The target was the SPbeta prophage-derived uncharacterized protein YopT from Bacillus subtilis.

Target sequence: MAGYLNNIALNLEIVLKNKADSPEVSETLVTRICENLLLSKEVSFLKADGSVENFKLSDMEYEITNTEELPE

Starting minibinder sequence: MYLTYFLFSIKAERGPIDVEKVFMVLKQMEKDVGEPKGIEQVIVFAWERGGYQYFAVVALDKEDDPAIYEAKYDKDDNFIESIIKATLN

Co-folded model of the target and the binder:
């Protein structure tokens, strides 16, 4: 069996679109989701080719970086 | 309608995989919100609280809105309820 690197560091920028009434409400909804994700002990990555990798989390944090209004 | 951007930073160690649980929650998501379209990568987060198991599914690389699904199970892998379904639109 081939050896693996046992530790990873990843940074993901994610954009969530939502129908909030204000930018503050949009960020509140995103914050609630992110705070639940901080409870995670494990994360699994499933790719389109069907491969799965699993990791036990040692550190996780998030930062809301921006909110933009979309024209309607 | 608003786009909220966030940076999510992870430090982790490779660990054993329970493939059955990953696919369990994905099948439940398909039942509840339908088959996702155009997804190239899915991330499944898992945590425990109060004797229950929770899973959050985040679909990435989709050209449309990302999909988020959150579900609660008991310790014996019985589905209890979905907490979040579909996008945050």
């Amino acid at each position: 069996m081939a050896g693996y690197l046992n530790n990873i560091a990843l940074n993901l920028e994610i954009v969530l679109k939502n129908k909030a009434d204000s930018p503050e409400v949009s960020e509140t909804l995103v914050t609630r989701i992110c705070e639940n994700l901080l409870l995670s002990k494990e994360v699994s990555f499933l790719k389109a080719d069907g491969s799965v990798e699993n990791f036990k989390l040692s550190d996780m944090e998030y930062e809301i970086t921006n909110t933009e209004e979309l024209p309607e | 309608m608003y786009l909220t951007y966030f940076l999510f930073s992870i430090k982790a160690e490779r660990g054993p995989i329970d493939v059955e649980k990953v696919f369990m929650v994905l099948k439940q998501m398909e039942k509840d919100v339908g088959e996702p379209k155009g997804i190239e990568q899915v991330i499944v987060f898992a945590w425990e609280r109060g004797g229950y198991q929770y899973f959050a599914v985040v679909a990435l690389d989709k050209e449309d809105d990302p999909a988020i699904y959150e579900a609660k199970y008991d310790k014996d892998d019985n589905f209890i309820e979905s907490i979040i379904k579909a996008t945050l639109n």

All structures and effects on binding were predicted computationally rather than measured.

The first mutant carried R14A. Binder R14 had touched target N6 and F55 and formed a salt bridge with E53. In summary, the mutation was a predicted setback, and the starting design remained the current lead. Alanine kept only the backbone hydrogen bond to N6, suggesting that the long side chain contributed to the interface.

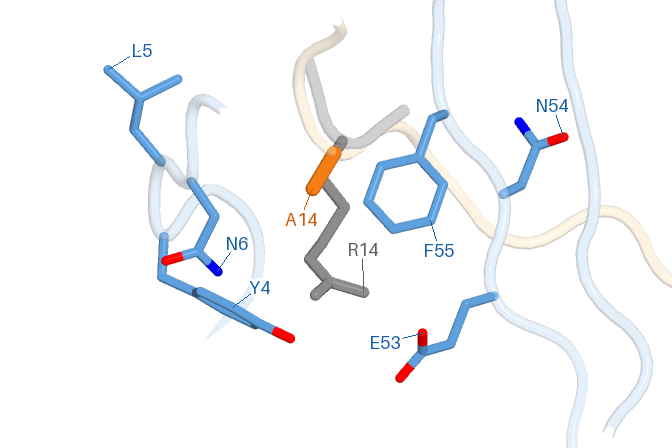
R14A beside target N6, E53 and F55, with the old side chain gray, the new one orange and target residues blue. In every panel, a dashed line is a polar contact in that particular model; some don't hold up in repeat predictions, and the text doesn't count them.

R14K replaced the same arginine, beside target N6, E53 and F55, with another long, positive residue. The binder was predicted to hold the target about as tightly as the current lead did, and R14 was retained. Lysine lost the salt bridge but still touched F55, so contact with that ring probably mattered more than the charge pair.

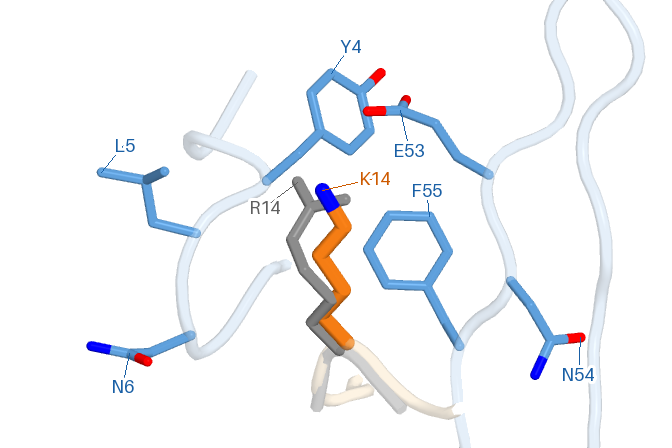
R14K beside target N6, E53 and F55.

S9H altered a first-strand serine that hydrogen-bonded to target N11. Predicted affinity was maintained relative to the current lead, which kept serine. Histidine bonded to both N11 and E63 of the target, but the extra bond brought no evident benefit.

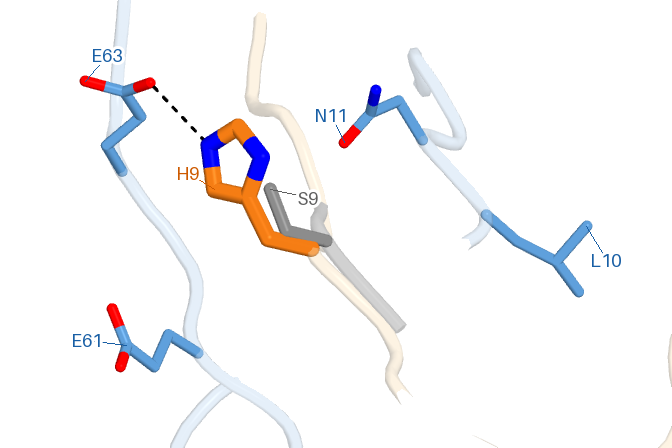
S9H near target N11, E61 and E63.

A12M enlarged a first-strand residue facing target I8, F55 and L57. The computed outcome for binding was no change, and the mutation was not kept. Methionine additionally reached target L10 and F45, a gain perhaps offset by losses elsewhere, including the backbone bond from binder R14 to target N6.

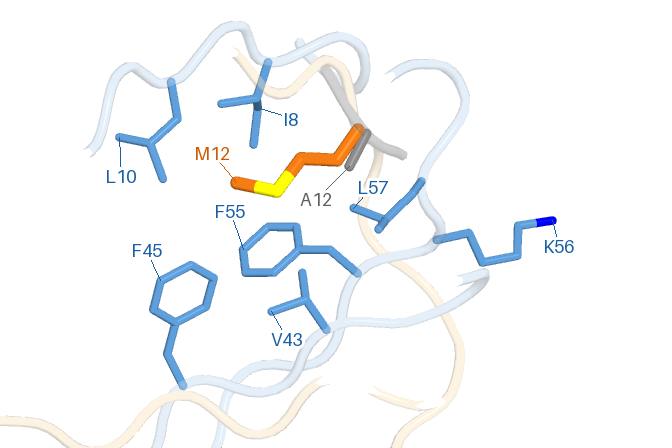
A12M among target I8, L10, F45, F55 and L57.

F8L removed a first-strand ring that lay against target L37, M60 and Y62. Overall, this was a predicted improvement, and the mutant became the current lead. Leucine still touched M60 and Y62, while binder I10 gained contact with target L10. A smaller nonpolar side chain may have let the strand settle more comfortably.

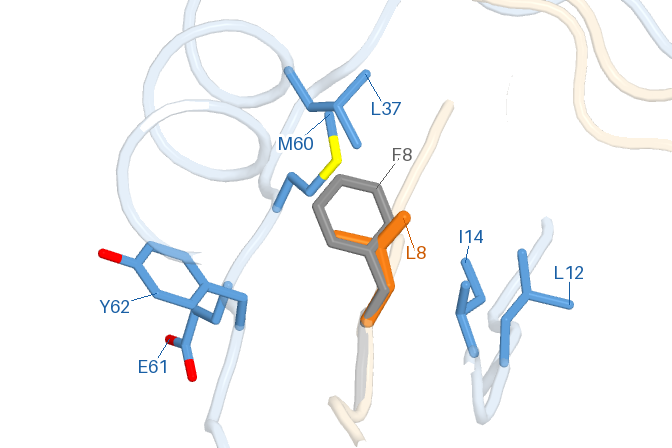
F8L among target L12, L37, M60 and Y62.

M1Q+A12H+E40V changed three binder sites. M1 had touched target K17, N18, K19 and L70, A12 had faced I8, F55 and L57, and E40 had grazed L46, K47 and A48. The mutant was predicted to hold the target far more loosely than the current lead did and was dropped. No reliable binding arrangement emerged. A bulky, polar histidine may have suited the nonpolar surroundings of position 12 poorly, but no mutation was isolated.

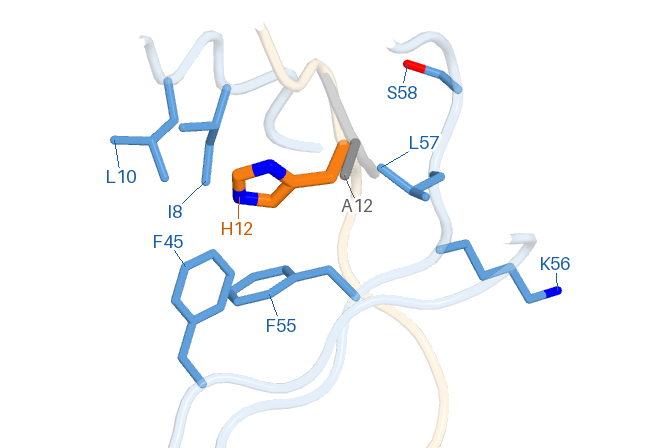
The A12H site with target I8, F55 and L57.

V58I lengthened a third-strand residue that only just reached target I14. Predicted affinity increased slightly over the current lead, and the mutation was carried forward with F8L. Isoleucine rested against I14, its extra carbon probably filling a small gap.

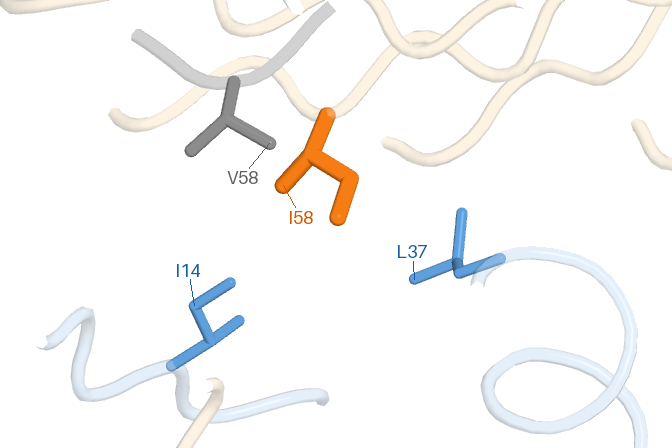
V58I near target I14 and L37.

In L7T+R14E+I43F, the leucine had touched target N11 and E13, the arginine E53 and F55, and the isoleucine F45. The modelled result was a decline in binding, so none was kept. Binder F43 added contacts with target L12 and V43, T7 lost target N11, and E14 bonded to target N6 but left E53 and F55. Losing F55, as with R14A, and placing an acid near E53 were plausible but unisolated causes.

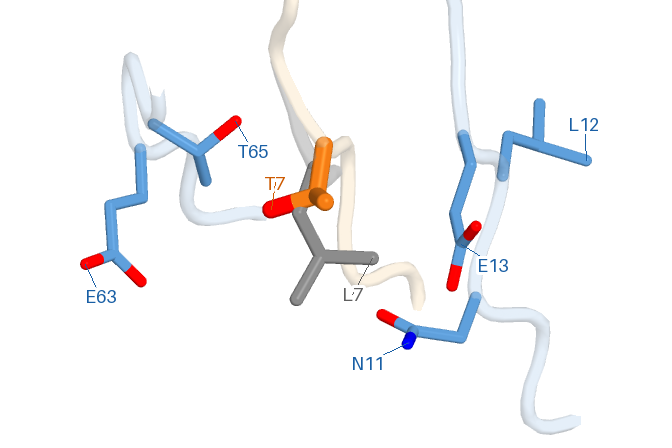
L7T from the combined mutant, near target N11, E13 and E63.

L3V shortened a side chain lying against target V15, K17 and L70. The prediction amounted to a neutral change, and leucine stayed. Valine reached the same residues, so the shorter side chain apparently sufficed.

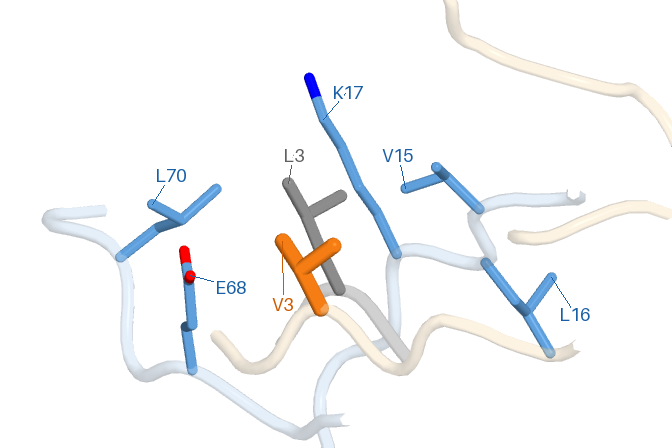
L3V beside target V15, K17 and L70.

L7T was then made alone, replacing the leucine next to target N11 and E13. This binder was expected to hold on about as tightly as the current lead and was not adopted. Threonine lost both contacts but preserved the backbone bond to target E63. The decline of L7T+R14E+I43F therefore probably arose from the other mutations or from the combination.

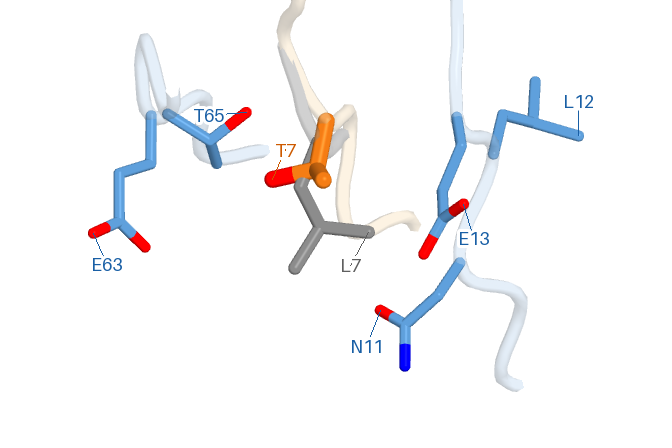
L7T near target N11, E13 and E63.

V42E placed an acid in the second strand, where valine touched target L46 and paired with its backbone. Computed affinity matched that of the current lead, which was retained. Glutamate preserved both interactions, possibly by laying its nonpolar stem against L46 with its charge toward solvent.

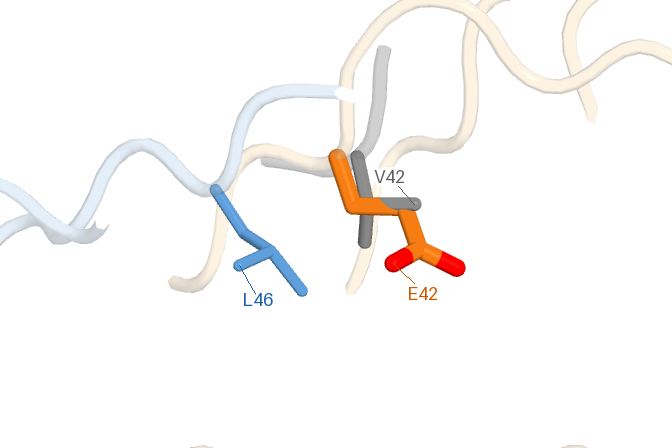
V42E beside target L46.

F6L trimmed a side chain surrounded by target I14, L16, V30, C34 and I64. No change in binding was predicted, and phenylalanine stayed. Leucine kept I14 and C34, lost the others and reached target Y62, suggesting that this nonpolar patch accepted more than one shape.

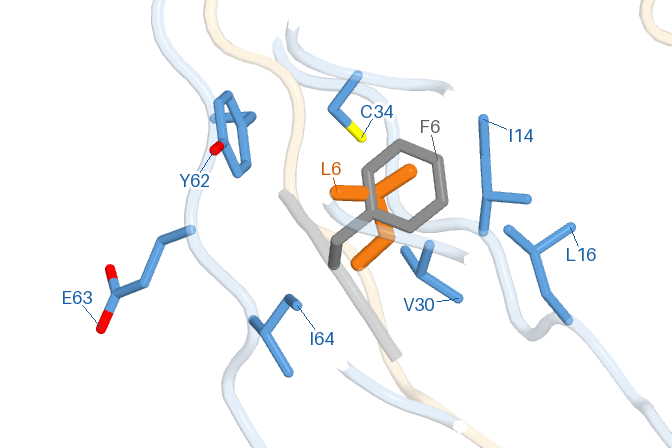
F6L among target I14, V30, C34, Y62 and I64.

Q41E added charge to a second-strand residue in marginal contact with target F45 and L46. In sum, the mutation was predicted to be neutral and was set aside. Glutamate only brushed those residues and target K47, which probably explained its lack of effect.

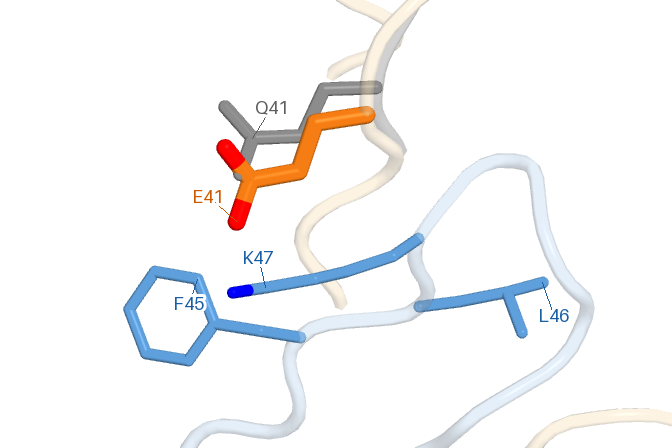
Q41E near target F45, L46 and K47.

T4F replaced a threonine that hydrogen-bonded to target S26 and T67 and touched E27 and V30. The modelled binder held the target more loosely than the current lead did, so threonine remained. Phenylalanine touched the same residues without either side-chain hydrogen bond, and binder Y2 and F6 lost contact with target T67 and V30, respectively. The site appeared to prefer a small hydroxyl-bearing residue.

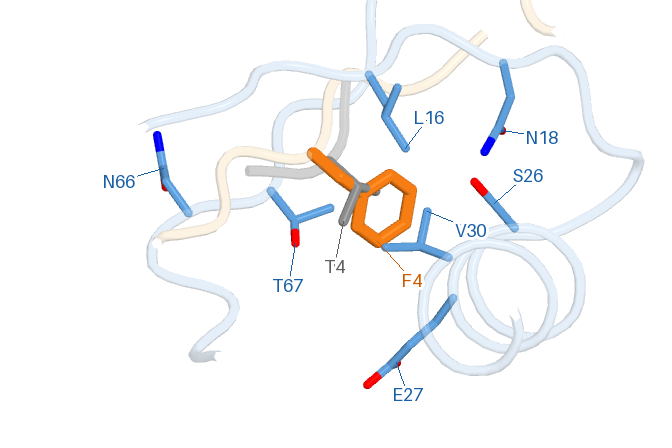
T4F among target S26, E27, V30 and T67.

I43F+P66A+K85Y spanned three binder strands. I43 had touched target F45, P66 had grazed target V15, and K85 had lacked a consistent partner. Predicted affinity increased relative to the current lead, and all three mutations were carried forward. F43 contacted target L12, V43 and F45, while Y85 lay against target helix residues L29 and I33. Binder A66 and D64 both formed backbone hydrogen bonds with target V15. Removing proline restored a backbone NH and may have improved strand pairing, and the rings may have buried more nonpolar surface, but their contributions were not separated.

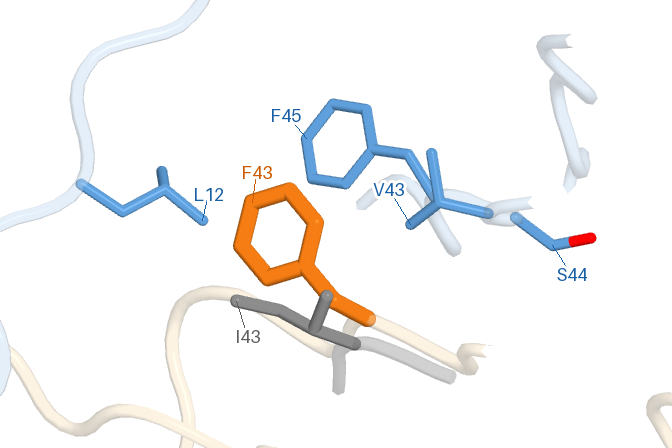
I43F beside target L12, V43 and F45.

L3S+A12G+I17V shrank three residues. The leucine had touched target V15, K17 and L70, the alanine F55 and L57, and the isoleucine V52 and N54. The computed outcome was essentially unchanged binding, and the current lead stood. Of these contacts, serine kept L70, glycine none and valine N54. Backbone bonds at binder positions 3 and 12 persisted, perhaps explaining the tolerance.

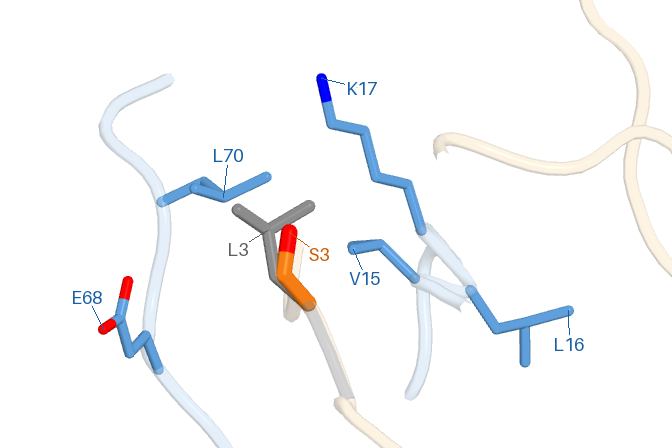
L3S beside target V15, K17 and L70.

In M1Y+T4W+Y5S, the methionine had touched target K17, K19 and L70, the threonine had bonded to S26 and T67, and the tyrosine had contacted V15, N66 and E68. Taken together, the mutations were a predicted setback and were not kept. Binder Y1 preserved the methionine's contacts, W4 retained a hydrogen bond to target S26 but not T67, and S5 lost target V15 and E68. Bulk at position 4 may have hurt, as suspected for T4F, although Y5S could also have contributed.

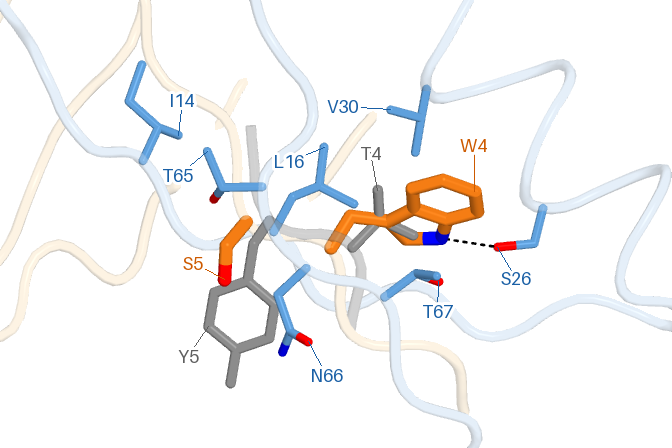
T4W+Y5S near target S26, V30, N66 and T67.

The best design carried F8L+I43F+V58I+P66A+K85Y and was predicted to bind far better than the starting design.

Final sequence: MYLTYFLLSIKAERGPIDVEKVFMVLKQMEKDVGEPKGIEQVFVFAWERGGYQYFAVIALDKEDDAAIYEAKYDKDDNFIESIIYATLN

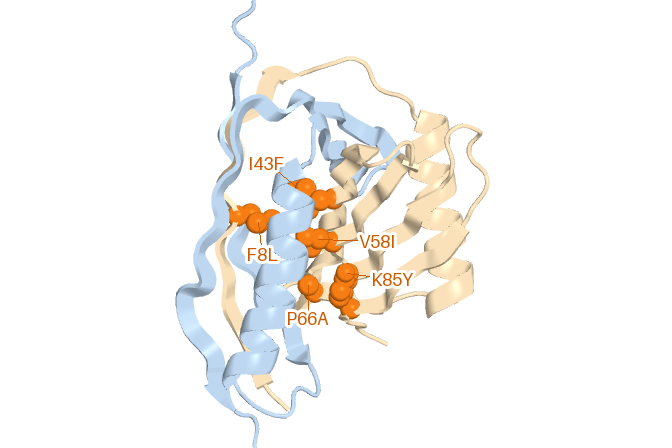
The final complex, with the target pale blue, the binder pale orange and side chains differing from the start as orange spheres.

Overall, the predictions favored a binder whose first strand, residues 2 to 14, paired through its backbone with target strands on both sides, supported by pairing at binder positions 42, 44, 46, 64 and 66. Along the first strand, they favored threonine at position 4 for target S26 and T67, leucine over phenylalanine at 8, and a long, positive residue at 14 that reached target F55. Either phenylalanine or leucine served at 6. Elsewhere, they slightly preferred isoleucine at 58 against target I14 and favored, as a set, aromatic residues at 43 and 85 with alanine replacing proline at 66.

Binder positions 3, 7, 9, 17, 41 and 42 tolerated the substitutions tried without predicted gain, and position 12 accepted glycine, alanine or methionine. The predictions argued against a bulky ring at 4 and alanine at 14. Glutamate at 14 and histidine at 12 also appeared best avoided, although that evidence came only from combined mutants.